The binder covers a run of strands and neighboring loops on the beta subunit of indolepyruvate oxidoreductase from Symmachiella, with helices at the rim. Hydrophobic and charged side chains mingle on this surface. None of these binders has been made or assayed, so all structures and binding effects are predictions.

Target: MRSATLTSQSSVMFTGVGGQGILLAGDVLAAVALQAGLDVKKSEIRGLSRRFGSVWCQVRMAEEVHSPVCGEGAIDFLVSLEMQEGLRRLPYLNNNGTALINRLWIDSNGTSRSEPPPEFDELKYSNCLWLDGTETTHNAEQTRSLNFYMLGALSGILPFDESTWKAAIESVVQPRFLPANLEMFAAGSDAVLMHPATPRKPK

Starting binder: DSFTFEEVLEEIEEDSGYYVELEDKEDFELFKDLIEELDEFEHSIFFKNKDGKEIKRTYLAKLEDDDIKFYFIEEEEI

Backbone model:
Amino acid sequence: MRSATLTSQSSVMFTGVGGQGILLAGDVLAAVALQAGLDVKKSEIRGLSRRFGSVWCQVRMAEEVHSPVCGEGAIDFLVSLEMQEGLRRLPYLNNNGTALINRLWIDSNGTSRSEPPPEFDELKYSNCLWLDGTETTHNAEQTRSLNFYMLGALSGILPFDESTWKAAIESVVQPRFLPANLEMFAAGSDAVLMHPATPRKPK
Amino acid sequence: DSFTFEEVLEEIEEDSGYYVELEDKEDFELFKDLIEELDEFEHSIFFKNKDGKEIKRTYLAKLEDDDIKFYFIEEEEI
Repeated sequence: MRSATLTSQSSVMFTGVGGQGILLAGDVLAAVALQAGLDVKKSEIRGLSRRFGSVWCQVRMAEEVHSPVCGEGAIDFLVSLEMQEGLRRLPYLNNNGTALINRLWIDSNGTSRSEPPPEFDELKYSNCLWLDGTETTHNAEQTRSLNFYMLGALSGILPFDESTWKAAIESVVQPRFLPANLEMFAAGSDAVLMHPATPRKPK
Repeated sequence: DSFTFEEVLEEIEEDSGYYVELEDKEDFELFKDLIEELDEFEHSIFFKNKDGKEIKRTYLAKLEDDDIKFYFIEEEEI
């Protein structure tokens, strides 16, 4: 039994609204971890009473993983494609965890882009890296690839090789969608590596 | 019939053959924020069964009698 040596375990939560490709992002990360030789467990949540309701996916990776779900205070990274969903899930981060949140605020019915309340202040959230993936998109194809921008950002702080990430993406994504997804992945990686608050990549 | 989350995890342990460690938190404590936010939700869990097949098993979770109950919906080989 290897459970007593789980100090290298990483737990990641992806969240956003329906249609943002949250579940695909989880599939890519799970593929990365499996290709790196890790054990992986995954779980997904979908709200039923909303047309574009909340979605999240947890991906847990370690030499051996014994549970597919973390509670509050237990994840190492939160990756959110939308600000309200990201803020809602901040309590899941452990004390040393990092949130990567795309600056996109969608109204309460999940259909229209809007602005955060005037009292909202990013500076109050020291554990968050605020990213501009939505502002990086210039066409519909890139807009559909926002999840890959956020995966690229995550890749800058996880210990997996770039070649492993690219192989995983190619295994999950149909070839016709690869150029836009890889372009956005590279943009997200560049953004996080240049971000002044980015945690040092583990060796 | 309905399951507690502990029972959901125990069935996965039986079907997969790998050890599943139960969370220390009560089911209500673990899922209360989701129930309050969503009223009810689908929870899908992914595992490999003893035949080596990748399985996605889905439950409907909802609040009943001051406890969170899980109702099996479906499973599929992926």

The starting design, a 78-residue minibinder, is the initial running best. Its first strand pairs with the target's K42, E44 and R46, while its second helix lies over the target's I45, W56 and G47. Each mutant is made from the running best and compared with it.

L38I is predicted to diminish binding. The leucine, in the second helix, rests against the target's G47, whereas isoleucine only grazes G47, S49 and S54. Branching nearer the backbone probably spoils the fit.

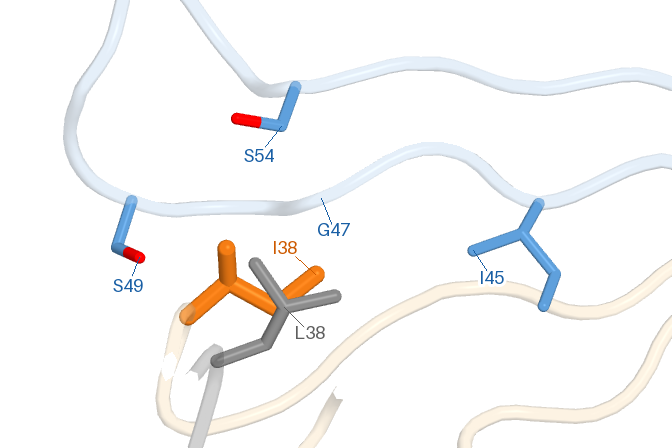
L38I beside target I45, G47, S49 and S54, with the old side chain gray, the new one orange and target residues blue. Only one of the repeated predictions is pictured each time, with dashes for its possible hydrogen bonds; only those that persist from model to model count as bonds in the text.

E42I+I45E underperforms in silico. Both replacements are in the first strand, and the binder shifts pose. Position 42 loses its salt bridge to the target's R46 and moves its backbone pairing from R46 to E44. Position 45 trades nonpolar contact with the target's P68 for a salt bridge to K41. The altered pairing may be the cost.

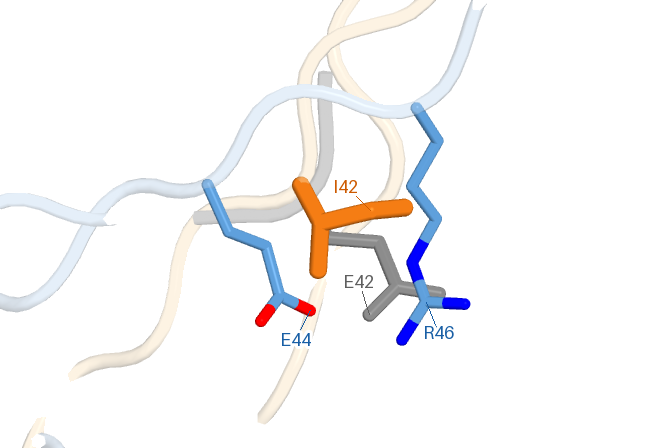
E42I near target E44 and R46, with the old binder overlaid on the new pose.

With L38R, predicted binding falls sharply. No reliable pose emerges, so new contacts cannot be read. A long, charged side chain plausibly fits poorly where leucine meets the target's G47.

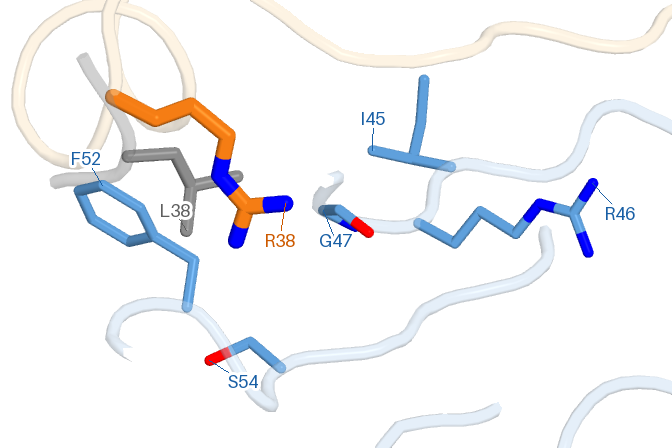
L38R near target I45, R46, G47, F52 and S54.

The E42F mutant underperforms in silico. The pose changes, and phenylalanine contacts and pairs with the target's E44, giving up the glutamate's contacts with R46 and L48. This again suggests that the original strand alignment matters.

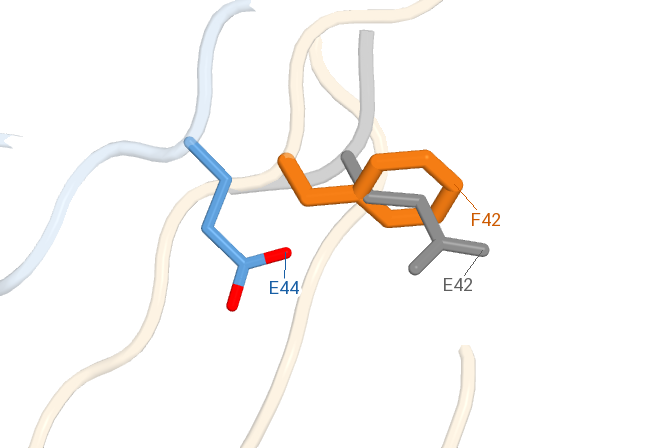
E42F beside target E44, with the old binder overlaid on the new pose.

E21T+E23L leaves predicted binding about the same. In this binder loop, threonine keeps the backbone hydrogen bond to the target's H66, though packing on H66 is lost. Position 23 goes from fleeting contact to nothing steady. Neither glutamate side chain seems essential, and the running best stays.

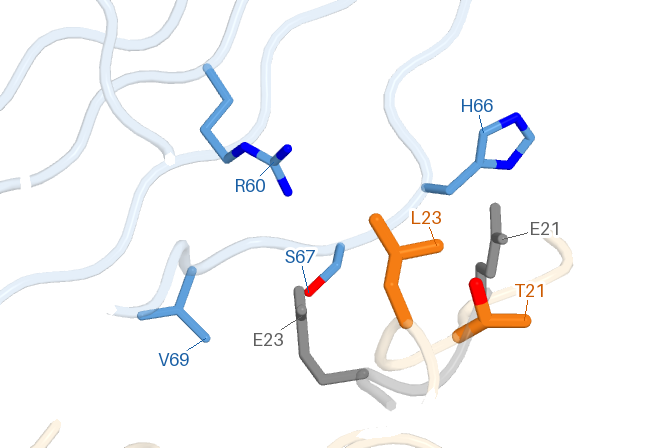
E21T+E23L near target R60, H66, S67 and V69.

L30I+L34K+F46Y is predicted to diminish binding. In the second helix, I30 gains contact with the target's G71, while K34 keeps I45, loses W56 and hydrogen-bonds to Y92. In the first strand, Y46 adds a hydrogen bond to the target's E44 but loses backbone pairing with K42. Either loss could be responsible, as could a charge on the hydrophobic patch.

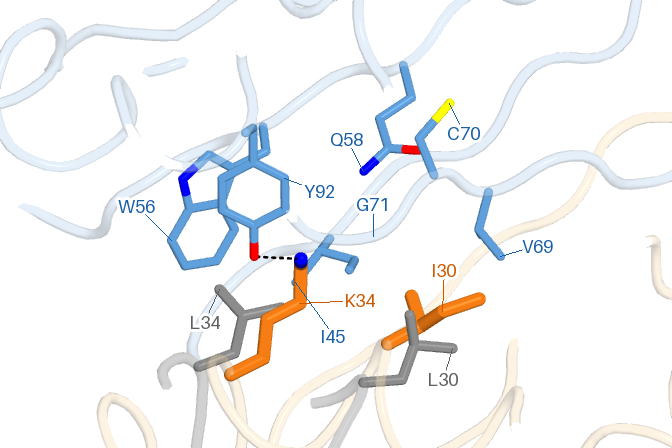
L30I+L34K near target I45, W56, V69, G71 and Y92.

H43L outperforms in silico and becomes the running best. Both side chains lie against the target's I45 from the first strand, and leucine is probably the better partner for that aliphatic surface. The gain comes despite the binder's E37 losing its hydrogen bond to the target's S54.

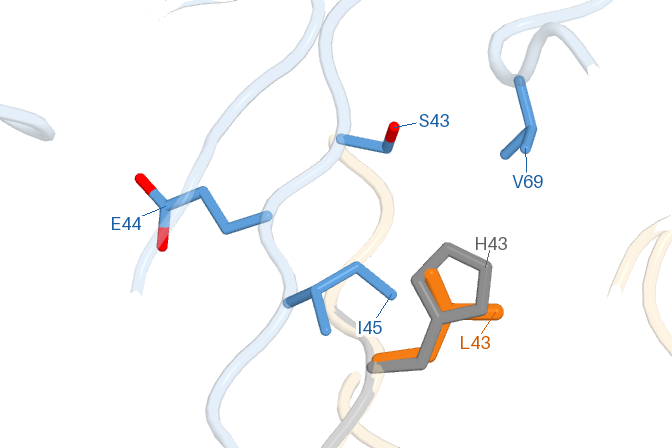
H43L beside target S43, E44, I45 and V69.

E26D is predicted to boost binding and is carried forward. Neither acid at this second-helix position touches the target steadily. Elsewhere, the binder's F46 gains contact with the target's S43 and its L38 slips off G47. The contacts do not explain the gain.

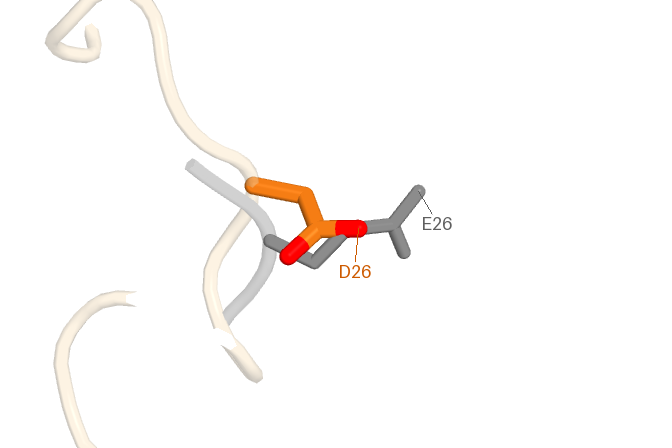
E26D, with no target residue close enough to draw.

F46T+E54I+D67E outperforms in silico, and all three replacements are kept. Threonine preserves backbone pairing with the target's K42 while shedding the ring's contacts with L23 and S43. I54, in the second strand, newly brushes the target's L34, and position 67, in the third, stays out of contact. The binder's Y18 also gains hydrogen bonds to the target's D39 and K41. No single replacement can be credited.

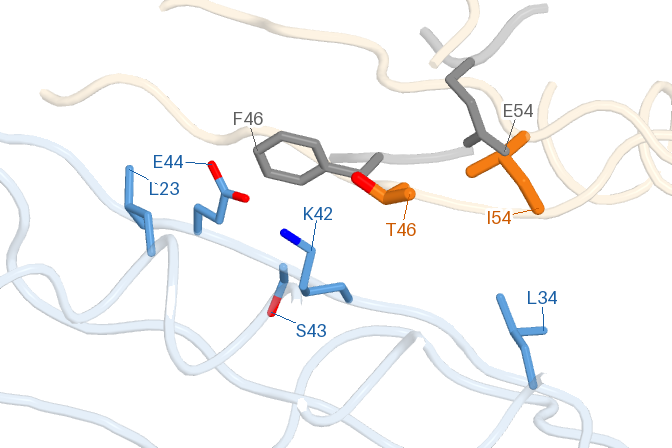
F46T+E54I near target L23, L34, K42, S43 and E44.

For L30F, predicted binding is essentially unchanged, and leucine stays. The ring extends this helix position's contact from the target's V69 to C70 and G71. The loop apparently accommodates extra bulk without rewarding it.

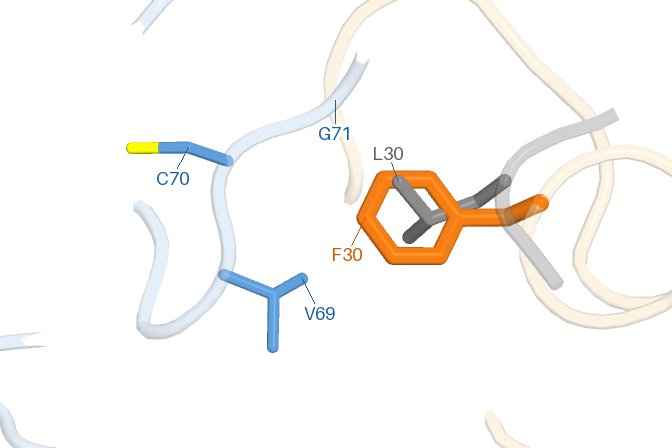
L30F beside target V69, C70 and G71.

Y18G+V20W performs on a par with the running best in silico and is not kept. Glycine gives up the tyrosine's hydrogen bonds to the target's D39 and K41 and its contact with H66. Tryptophan, in the same loop, settles against K41 and P68, which valine barely reaches. The two effects may cancel.

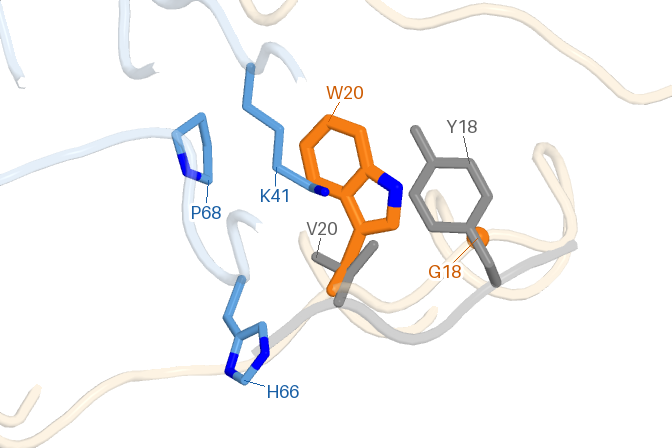
Y18G+V20W near target K41, H66 and P68, with the old binder overlaid on the new pose.

Y18P+D27M+L30E underperforms in silico. Proline loses the tyrosine's contacts and only skims the target's E64, and the binder's E21 loses its backbone bonds to H66 and S67. In the second helix, M27 reaches the target's C70 and G71, while E30 leaves V69 for G71, E72 and Y92. A loosened loop or an acid beside E72 could each contribute.

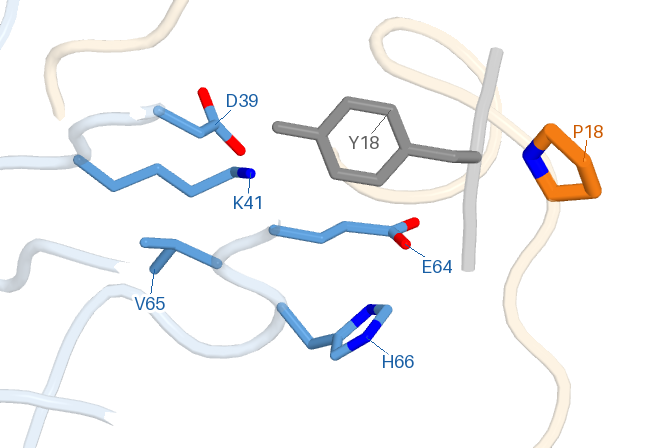
Y18P near target D39, K41, E64, V65 and H66.

E42I, now alone, makes little difference to predicted binding and is not kept. Isoleucine loses the salt bridge but retains backbone pairing with the target's R46, lying against R46 and L48. The charge therefore looks dispensable when the alignment holds. This casts suspicion on I45E in the earlier pair, although the background has since changed.

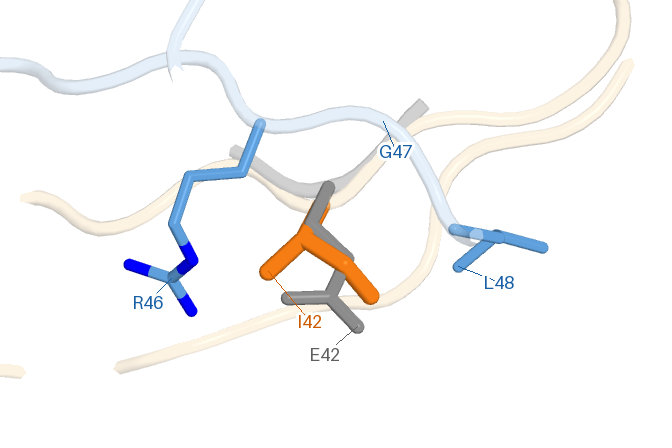
E42I beside target R46, G47 and L48.

E29Q+E42I is predicted to boost binding and becomes the running best. I42 makes the same contacts as it does alone. Position 29, in the second helix, has no steady contact before or after, but nearby D27 now meets the target's C70 and hydrogen-bonds to the G71 backbone. Since E42I alone is neutral, E29Q appears to matter, by itself or in combination, perhaps by removing charge from an acidic helix.

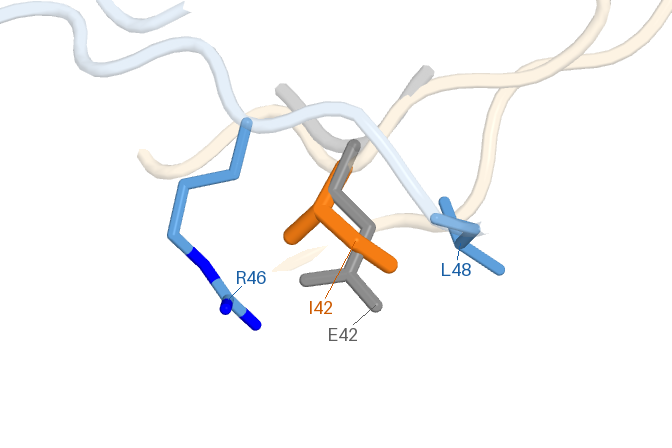
E42I, from the E29Q+E42I mutant, beside target R46 and L48.

L38D underperforms by a wide margin in silico. In the running best, leucine again rests on the target's G47. Aspartate keeps that contact and hydrogen-bonds to S49, but the binder's D27 and E37 lose packing on the target's C70, G71 and R88. The new bonds probably cannot repay the cost of taking a charge out of water.

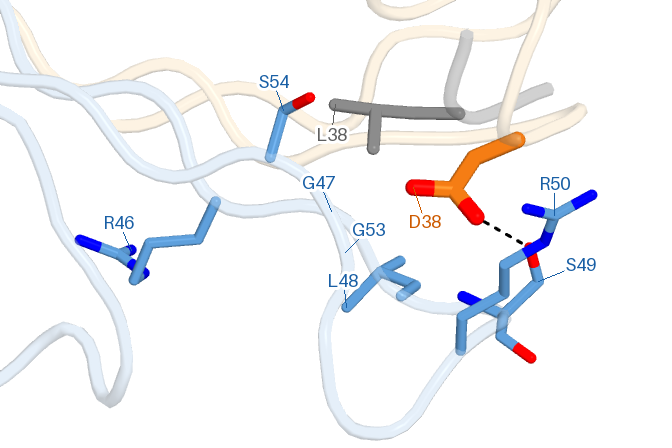
L38D near target R46, G47, L48, S49 and S54.

L38Q is predicted to diminish binding greatly. Glutamine hardly reaches the target's G47, and the binder's Y18 loses its hydrogen bonds to D39, K41 and V65. Even an uncharged polar group fares badly, suggesting that this site prefers both leucine's shape and its hydrophobicity.

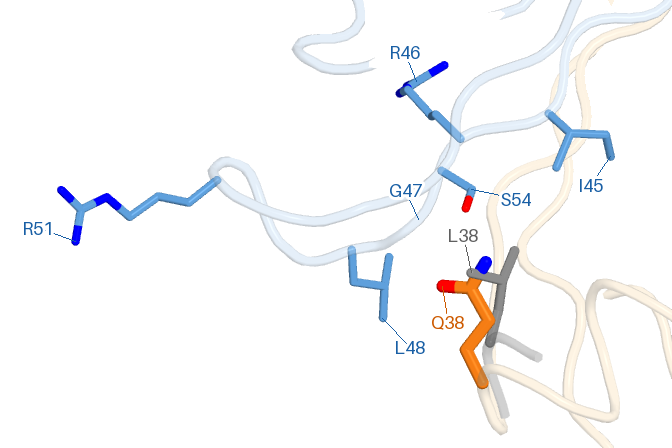
L38Q near target I45, R46, G47, L48 and S54.

The best design overall carries E26D+E29Q+E42I+H43L+F46T+E54I+D67E. It far outperforms the start in silico, with a confidently predicted interface.

Final binder: DSFTFEEVLEEIEEDSGYYVELEDKDDFQLFKDLIEELDEFILSITFKNKDGKIIKRTYLAKLEDDEIKFYFIEEEEI

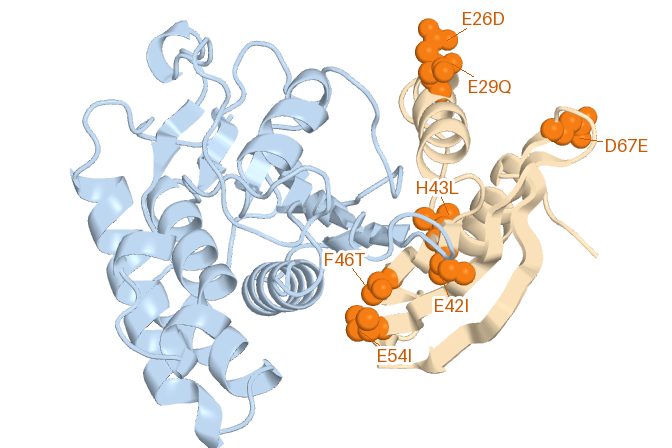
The final complex, with the target pale blue, the binder pale orange and side chains that differ from the start as orange spheres.

The predictions favor a binder whose positions 42, 44 and 46 pair through their backbones with the target's R46, E44 and K42. Glutamate or isoleucine serves at 42, and threonine suffices at 46. Nonpolar side chains at 34, 41 and 43 cover the target's I45, with leucine preferred to histidine at 43. Position 38 favors leucine against G47 over every alternative tried.

Around this core, the favored design keeps hydrophobic residues at 30 and 45, facing the target's V69 and P68. Its loop holds the target's H66 through the backbone of position 21 and reaches K41 through Y18, for which tryptophan at 20 may compensate. Its E37 forms salt bridges with the target's R88 and R89, though that position is never varied.

The predictions argue most strongly against polar or charged residues at 38, and also against isoleucine there or phenylalanine at 42. Charges at 30, 34 or 45 and proline at 18 are suspect, but appear only alongside other replacements. Added hydrogen bonds or salt bridges do not ensure better predicted binding when strand pairing or nonpolar packing is lost.